# Antibody swaps against a cyanobacterial MgtE domain protein

The target is a magnesium transporter MgtE intracellular domain-containing protein from Cyanophyceae.

Target sequence: MSPYEENILTFVYILQTQPELLTAQDRTDVLELLATLPDDVEEISNAIALWYETRPQILDAILNMPIEDLDSLRAAGGRSTPITGAESKEMIENSVTQSRDSKKSDSSSSSTKKE

Starting antibody Fv, numbered sequentially along each chain: VH: DVQLQESGPSLVKPSQTLSLTCSVTGDSSTNDFWSWIRKFPGNRLEYMGYVIADGSSSYNPSLKSRISITRDTSKNQYYLDLNSVTTEDTATYYCANRPPDYWGQGTLVTVSA VL: DIVLTQSPATLSVTPGNSVSLSCRASQSLYFGRHWYQQKSHESPRLLIKFISLLFSGIPSRFSGSGSGTDFTLSINSVETEDFGMYFCQQSRRYLHTFGGGTKLEIK

Predicted starting complex, target first:
């Protein structure tokens, strides 16, 4: 897994697990930022890092991410083909919009243990 | 652009408190992380800690019992207090933003009896 | 904590030649690696941010690469103004740590 993929996956993880760290304006800013970027993993990674490094609570969550959570990100990212720039944008966009959904406690479908 | 300037004593006696001031001029200084970093004789750099705009701070665990980093936003100044110094605290002290994009000129502080 | 080991400690080079400086981390650290230059009587200057992103105003002869534990700063065609100390830094884990430095000197 490249360092750029790792950064993108870390950001997605924070968006999914700690959505309260982003304000409504933050979410809008991320979507607008992505719309300006090419489908290039390195450029996307650098842009999101420049964006979040000025936002102390988000930066702090990224810097304090436990090693075991990073290992889980490596397994998820490393078990498939490398993510593309387009996939990176989609993952970030989906995480931002799902978080605004607010009550995603357990949307249905998925899990094998229903029933 | 941002400019940073360290000020304070160049000589401190063992067991006293080392107190330094970082004065920041230029744009966008109120919402950033502000850090203290020191360079020991022999070129070893040590990140000491930071303070952010809301006044919260985070410290190097090796210093946590002796260090305080604070701010006065009305003066655009950031402060380092390091208690109970020994000769091992002799170093050049820098203030910087985070990650350090802008560094002060540095001030050499010697701890000597 | 995270130890960054820089090698070599001193690198002698004739201007015009190319060099590579190594920074090895004690753990895999993917993102959040930076390189600084410090010349005599000056403060450190950021050269490269995020492994390979060239900082504003830095000549394109500087480049960075790496992943996992191993990171490299490359200088293509060294100029006389490039001599001095070089430090790597990690900001991926709290607290940030620096390498011990590599001195680049004229051969």
């Amino acid at each position: 897994m490249s360092p750029y993929e790792e950064n993108i996956l870390t950001f997605v993880y924070i968006l999914q697990t700690q959505p309260e760290l982003l304000t409504a304006q933050d979410r809008t800013d991320v979507l607008e930022l992505l719309a300006t970027l090419p489908d290039d993993v390195e450029e996307i990674s650098n842009a999101i890092a420049l964006w979040y490094e000025t936002r102390p609570q988000i930066l702090d969550a990224i810097l304090n991410m436990p090693i075991e959570d990073l290992d889980s990100l490596r397994a998820a990212g490393g078990r498939s083909t490398p993510i593309t720039g387009a996939e990176s944008k989609e993952m970030i966009e989906n995480s931002v919009t799902q978080s605004r959904d607010s009550k995603k406690s357990d949307s249905s479908s998925s899990s094998t243990k229903k029933e | 652009d941002v400019q940073l300037q360290e000020s304070g004593p160049s000589l401190v006696k063992p067991s006293q408190t080392l107190s330094l001031t970082c004065s920041v001029t230029g744009d966008s200084s109120t919402n950033d992380f502000w850090s203290w970093i020191r360079k020991f004789p022999g070129n070893r750099l040590e990140y000491m800690g930071y303070v952010i705009a809301d006044g919260s701070s985070s410290y190097n665990p090796s210093l946590k019992s002796r260090i305080s980093i604070t701010r006065d936003t009305s003066k655009n100044q950031y402060y380092l207090d390091l208690n109970s110094v020994t000769t091992e605290d002799t170093a050049t002290y820098y203030c910087a933003n985070r990650p350090p994009d802008y560094w002060g000129q540095g001030t050499l502080v010697t701890v000597s009896a | 904590d995270i130890v960054l080991t820089q090698s070599p400690a001193t690198l002698s080079v004739t201007p015009g030649n190319s060099v590579s400086l190594s920074c090895r981390a004690s753990q895999s650290l993917y993102f959040g690696r930076h390189w600084y230059q410090q010349k005599s009587h000056e403060s450190p200057r950021l050269l490269i941010k995020f492994i390979s992103l060239l900082f504003s105003g830095i000549p394109s002869r500087f480049s960075g690469s790496g992943s996992g534990t191993d990171f490299t700063l490359s200088i293509n065609s060294v100029e006389t103004e490039d001599f001095g100390m070089y430090f790597c830094q990690q900001s991926r884990r709290y607290l940030h740590t620096f390498g011990g430095g590599t001195k680049l000197e004229i051969k």

All structures and binding outcomes here are predictions from modeled complexes, and none is a measurement.

## Light Q27V + F31L

Versus the running best, for now the starting antibody, the light Q27V + F31L candidate is probably a far weaker binder. In CDR-L1, light F31 rests against target P3, Y4, N7 and A49 and makes a backbone hydrogen bond to E6. Leucine retains only the packing on Y4 and N7. Light 27 has no stable contact before or after, so the reduced footprint at 31 is the likelier cause, although the swaps are not tested separately.

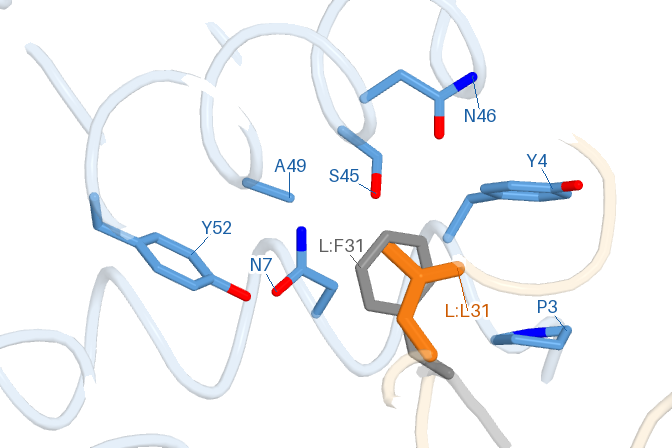
Light F31L near target P3, Y4, N7 and A49, with the old side chain gray, the new one orange and target residues blue. Each close-up shows one of several predicted models, with close polar atoms joined by dashes; only those that persist from model to model count as bonds in the text.

## Light L53D

Light L53D probably impairs binding severely. Light L53, in CDR-L2, lies against target L50. The aspartate candidate cannot be placed reliably, so its contacts are unknown. A plausible explanation is that a carboxylate sheds water at high cost and gains nothing from a neighboring leucine.

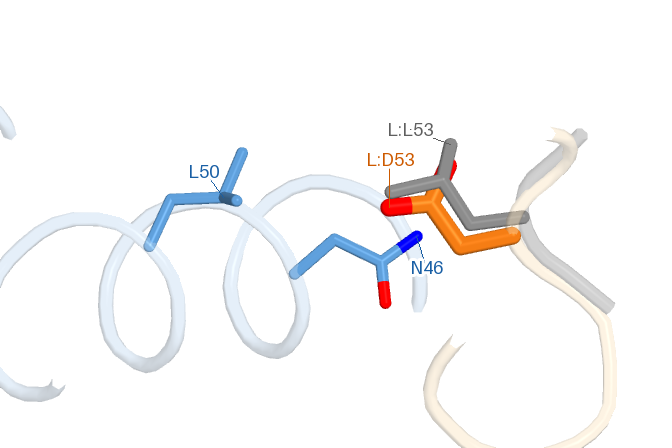
Light L53D beside target N46 and L50, with the variant laid onto the earlier design's pose.

## Light L53I

For binding to the target, light L53I is predicted to be favorable. Isoleucine keeps the contact with target L50 and adds N46, suggesting that a nonpolar side chain branched near the backbone fits this helix face better. Light S52 gives up its hydrogen bonds to target Y4 and E42, but heavy F33 and Y50 now reach target L63, and heavy D54 hydrogen-bonds to target Q57. This candidate becomes the running best.

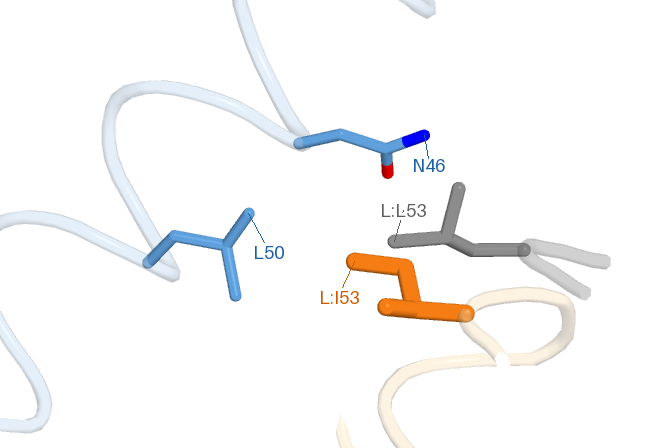
Light L53I beside target N46 and L50.

## Heavy I52N

Against the running best, heavy I52N is probably the weaker binder. Heavy I52, in CDR-H2, covers target P56, Q57 and D60, whereas the polar asparagine finds no lasting partner. Heavy F33 and Y50 also let go of target L63. A new salt bridge from heavy R98 to target D60 apparently cannot repay the lost packing, and isoleucine stays.

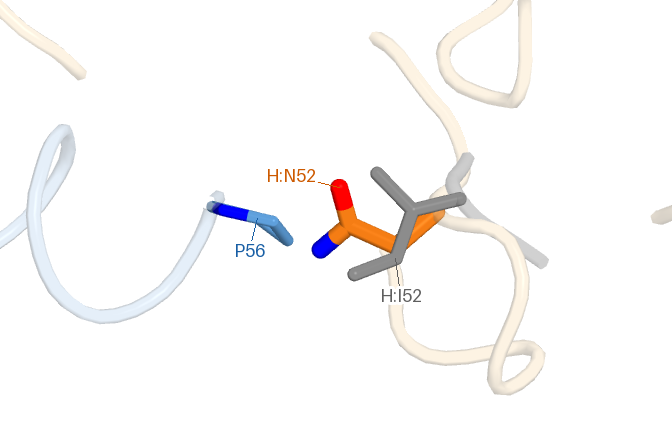
Heavy I52N near target P56, with the old binder laid onto the new pose.

## Light S28L + R92K

Light S28L + R92K probably makes no real difference to binding. In CDR-L1, leucine turns a glancing contact with target R74 into packing. In CDR-L3, light R92 lies against target I67, while the shorter lysine only grazes L63 and I67. Gain and loss may cancel, or both may be minor. Neither swap is kept.

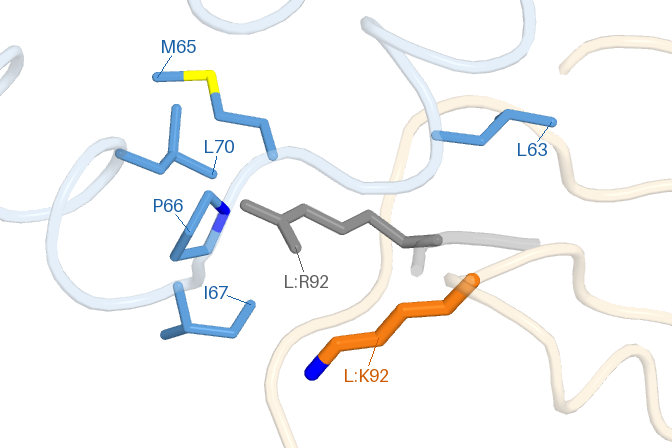
Light R92K near target L63, I67 and L70.

## Heavy A53T

No effect on binding is predicted for heavy A53T. The alanine in CDR-H2 has no stable target contact, and threonine merely brushes target P56. The position seems peripheral enough to accept a slightly larger side chain without benefit. The running best is unchanged.

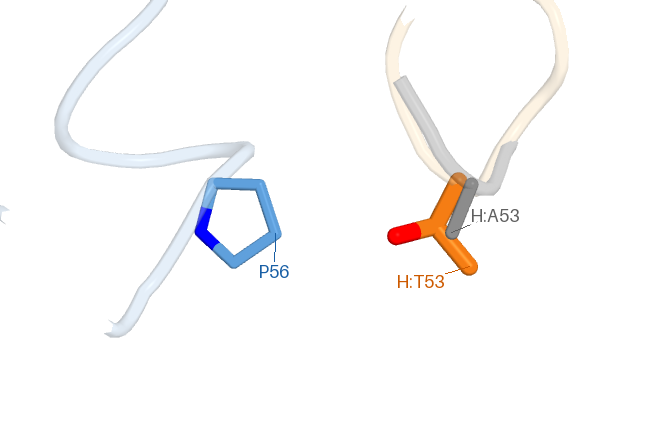
Heavy A53T near target P56, with the old binder laid onto the new pose.

## Heavy D32G + A53T + light F31I + Y94N

Versus the running best, heavy D32G + A53T + light F31I + Y94N is probably the stronger binder. The clearest gain in contact is in CDR-L3. Light Y94 only skims target N64, but asparagine hydrogen-bonds to it, packs against target L63 and forms a backbone-to-backbone hydrogen bond with L63. These bonds replace ones that heavy Y50 and light R93 made to the same residues.

Light I31 holds target P3, Y4 and N7 while giving up S45, A49 and the bond to E6, and neighboring light Y30 gains a hydrogen bond to target N7. An aromatic ring at 31 thus appears dispensable, and isoleucine keeps the P3 contact that leucine lost. Heavy 32, in CDR-H1, still only grazes target P56, and heavy 53 makes no stable contact. No single swap can take the credit, and all four enter the new running best.

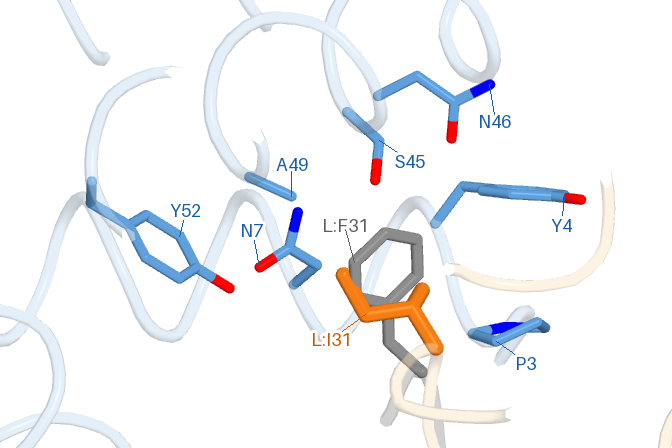
Light F31I near target P3, Y4, N7, S45 and A49.

## Heavy R98H

Heavy R98H probably leaves binding about the same. In CDR-H3, heavy R98 lies against target E53 and L59 and forms a salt bridge with E53. Histidine keeps only L59. The bridge may be worth little, or its loss may be offset because heavy D101 no longer sits close to the like charge of target E53. Arginine stays.

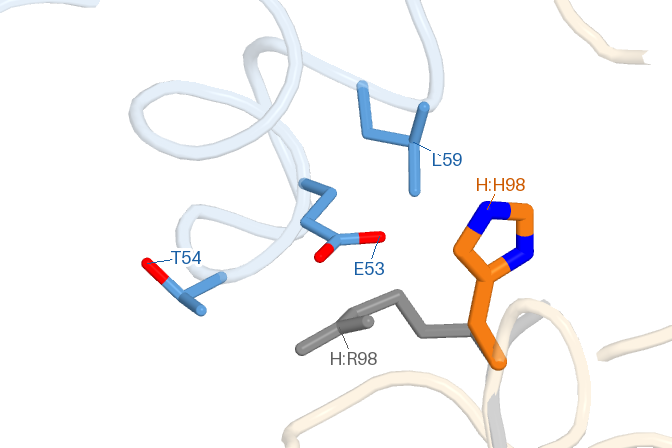
Heavy R98H near target E53, T54 and L59.

## Heavy I52V + light S52G

The predicted effect of heavy I52V + light S52G on binding is unfavorable. Valine, one carbon shorter than isoleucine, loses hold of target P56, Q57 and D60. Glycine in CDR-L2 removes only faint contacts with target Y4, E42 and N46, though it may also loosen the loop. The heavy swap is the likelier cause, which would mean that reach matters there as well as nonpolar character. Both are dropped.

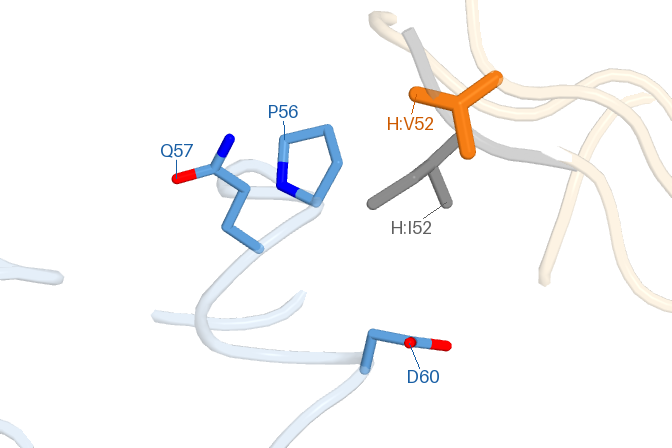
Heavy I52V beside target P56, Q57 and D60.

## Heavy R98K

Compared with the running best, heavy R98K is probably an equally good binder. Lysine preserves the charge but only brushes target E53 and T54, without arginine's salt bridge or its packing on L59. Together with the histidine result, this suggests that the bridge from heavy 98 is expendable. The swap is not adopted.

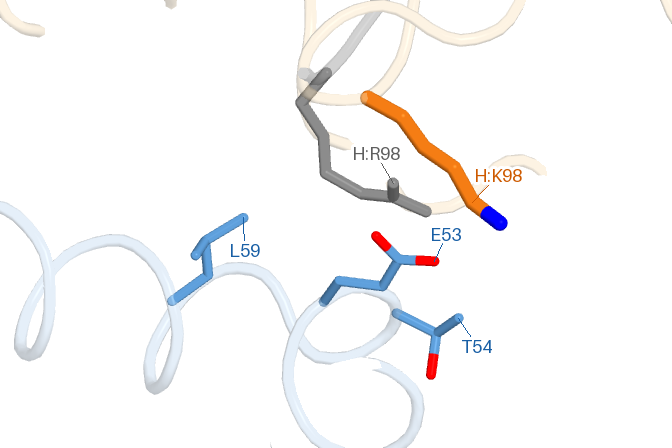
Heavy R98K near target E53, T54 and L59.

## Light K49I + I51W

Light K49I + I51W probably weakens binding greatly. Light K49, a framework residue just before CDR-L2, forms a salt bridge with target E53, and isoleucine offers that carboxylate only a nonpolar surface. Tryptophan keeps light I51's contacts with target P3 and Y4 and adds N7, but the binder shifts and light Y30 loses its hydrogen bond to N7. Lost charge pairing, excess bulk or both could be responsible, and neither swap is kept.

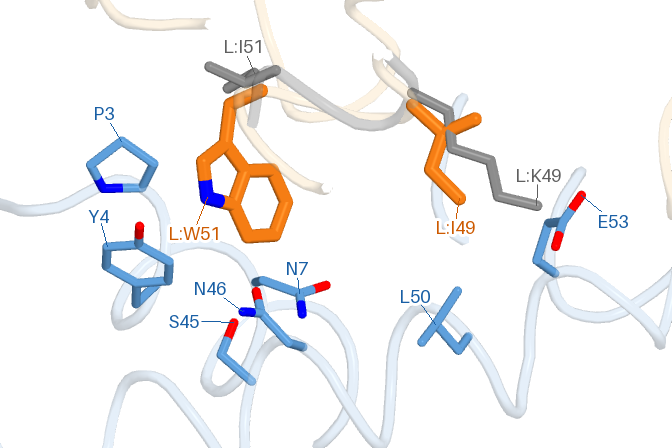
Light K49I + I51W near target P3, Y4, N7 and E53, with the old binder laid onto the new pose.

## Heavy P99L + light K49N

For binding, heavy P99L + light K49N is predicted to be about neutral. Heavy P99, in CDR-H3, scarcely meets target E53, while leucine reaches the nonpolar pair L59 and L63. Light N49 exchanges the salt bridge to target E53 for a hydrogen bond. Added packing may be balancing a weaker polar link. The running best stands.

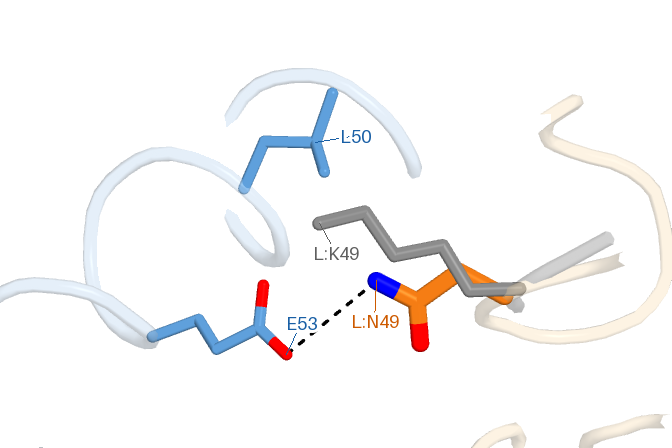
Light K49N near target L50 and E53.

## Heavy R98T + P99K + light S52Q + N94I

Versus the running best, heavy R98T + P99K + light S52Q + N94I is probably the weaker binder. Light I94 loses asparagine's hydrogen bonds to target L63 and N64 and only grazes L63. Heavy T98 has little hold on target E53 or L59, and heavy K99 finds no partner. Light Q52 does gain a hydrogen bond to target E42. Since heavy 98 tolerates other swaps, light 94 is a reasonable suspect, but it is not isolated. All four are discarded.

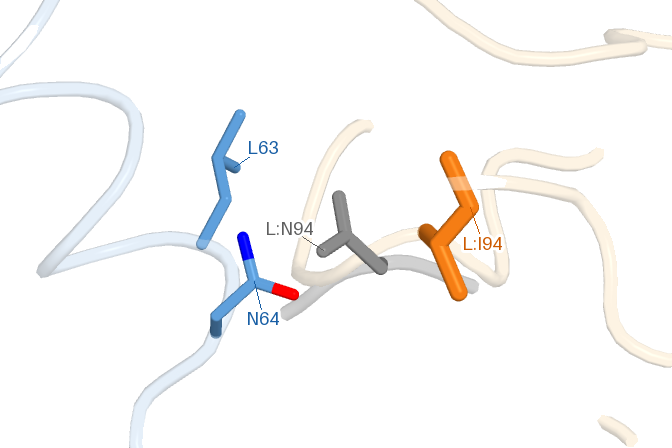
Light N94I beside target L63 and N64.

## Light K49N

Light K49N alone probably impairs binding. The salt bridge to target E53 again becomes a hydrogen bond, and heavy F33 and Y50 lose target L63. A neutral amide seems a poor substitute for the positive charge here, so lysine stays. The comparison also suggests that heavy P99L compensated in the earlier pair, perhaps through its packing on target L59 and L63.

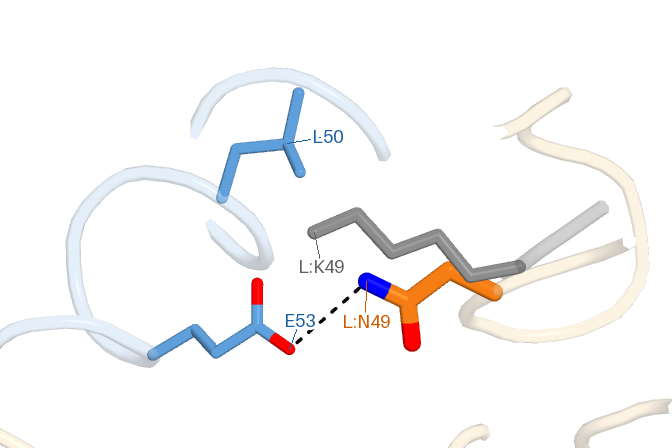
Light K49N near target L50 and E53.

## Heavy I52N + light R33L

Heavy I52N + light R33L is predicted to be unfavorable for binding. Asparagine once more abandons target P56, Q57 and D60, and heavy F33 and Y50 lose packing around target L59 and L63. In CDR-L1, leucine removes only light R33's faint touch on target P3. The result resembles that of heavy I52N alone, with no sign of rescue, and the pair is dropped.

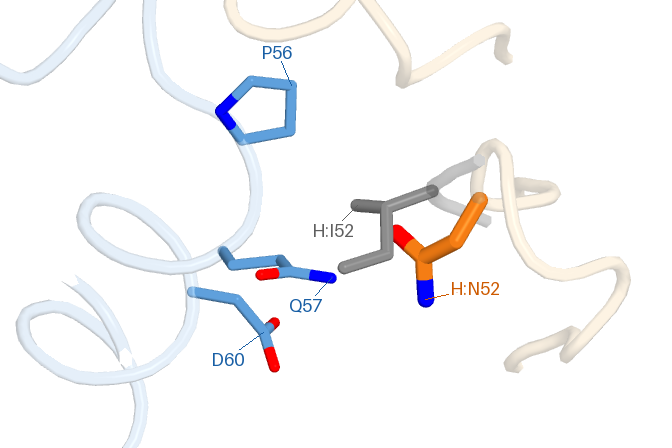
Heavy I52N beside target P56, Q57 and D60.

## Heavy S57T + light Y30A

Relative to the running best, heavy S57T + light Y30A is probably the stronger binder. Light Y30 lies against target E6 and N7 and hydrogen-bonds to N7, whereas alanine just skims P3 and E6. Heavy 57, in CDR-H2, has no stable contact in either form. These local changes do not explain the gain. The binder may settle better overall, since heavy D54 now packs against target Q57 and heavy P99 against target E53. Both swaps join the running best.

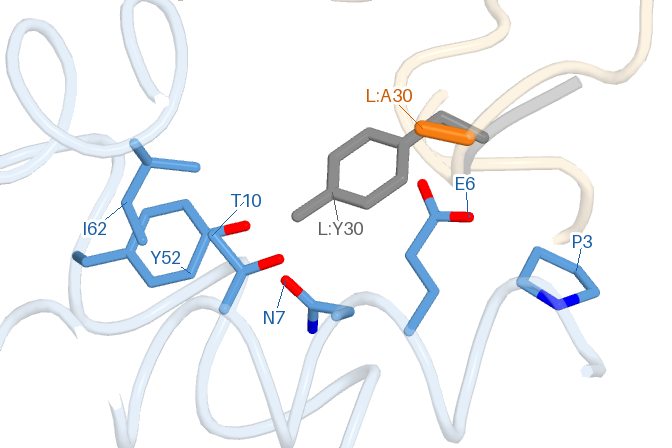
Light Y30A near target P3, E6 and N7.

## Light S52Y

Light S52Y probably impairs binding severely. Serine sits lightly against target Y4, E42 and N46, while tyrosine packs against Y4 and N46 and hydrogen-bonds to N46. Across the interface, however, heavy D54 loses target Q57 and heavy Y50 loses target L63, and light R92 comes close to the like charge of target R74. The large ring may win its local contacts by unseating the heavy chain. Serine stays.

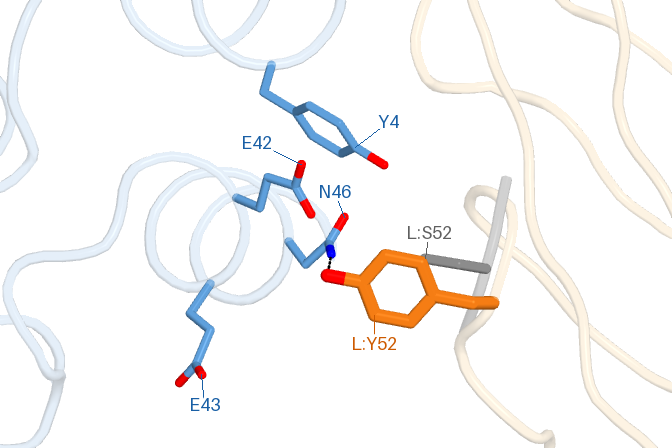
Light S52Y near target Y4, E42 and N46.

## The resulting design and what the target favors

The best design overall carries heavy D32G + A53T + S57T and light Y30A + F31I + L53I + Y94N. It is predicted to bind far better than the starting antibody, and its interface is modeled with confidence.

Final sequence: VH: DVQLQESGPSLVKPSQTLSLTCSVTGDSSTNGFWSWIRKFPGNRLEYMGYVITDGSTSYNPSLKSRISITRDTSKNQYYLDLNSVTTEDTATYYCANRPPDYWGQGTLVTVSA VL: DIVLTQSPATLSVTPGNSVSLSCRASQSLAIGRHWYQQKSHESPRLLIKFISILFSGIPSRFSGSGSGTDFTLSINSVETEDFGMYFCQQSRRNLHTFGGGTKLEIK

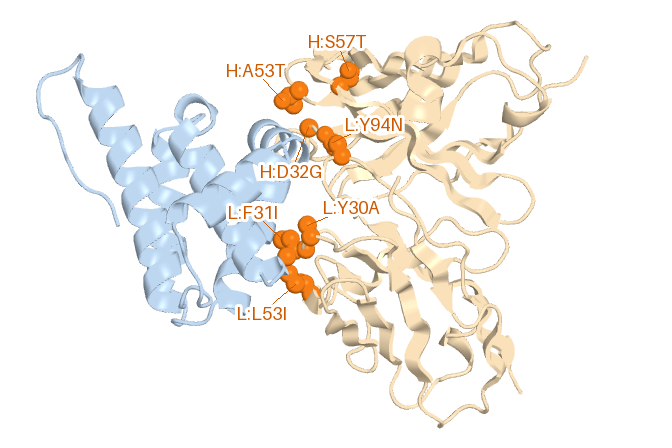
The whole final complex, with the target pale blue, the binder pale orange and side chains that differ from the start as orange spheres.

The predictions favor medium-sized nonpolar side chains at the main packing sites: isoleucine at heavy 52 over target P56, Q57 and D60, and at light 53 against target N46 and L50. Light I31 and I51 cover target P3 and Y4. Aromatic residues, none of them varied here, complete the surface, with heavy F33 and Y50 around target L63 and light F50 on target A49 and L50.

Among polar contacts, the best-supported preference is a positive charge at light 49 facing target E53. The final model also pairs light N94 with target L63 and N64, heavy D54 with target Q57, and light R92 with target E6, though their separate contributions are unproven. Heavy 53 and 98 appear tolerant, and light 30 can be small.

The predictions argue against an acid at light 53, a shorter or polar residue at heavy 52, and loss of the charge at light 49. They also disfavor a bulky ring at light 52, and possibly at light 51, where extra local contact comes with losses elsewhere in the interface.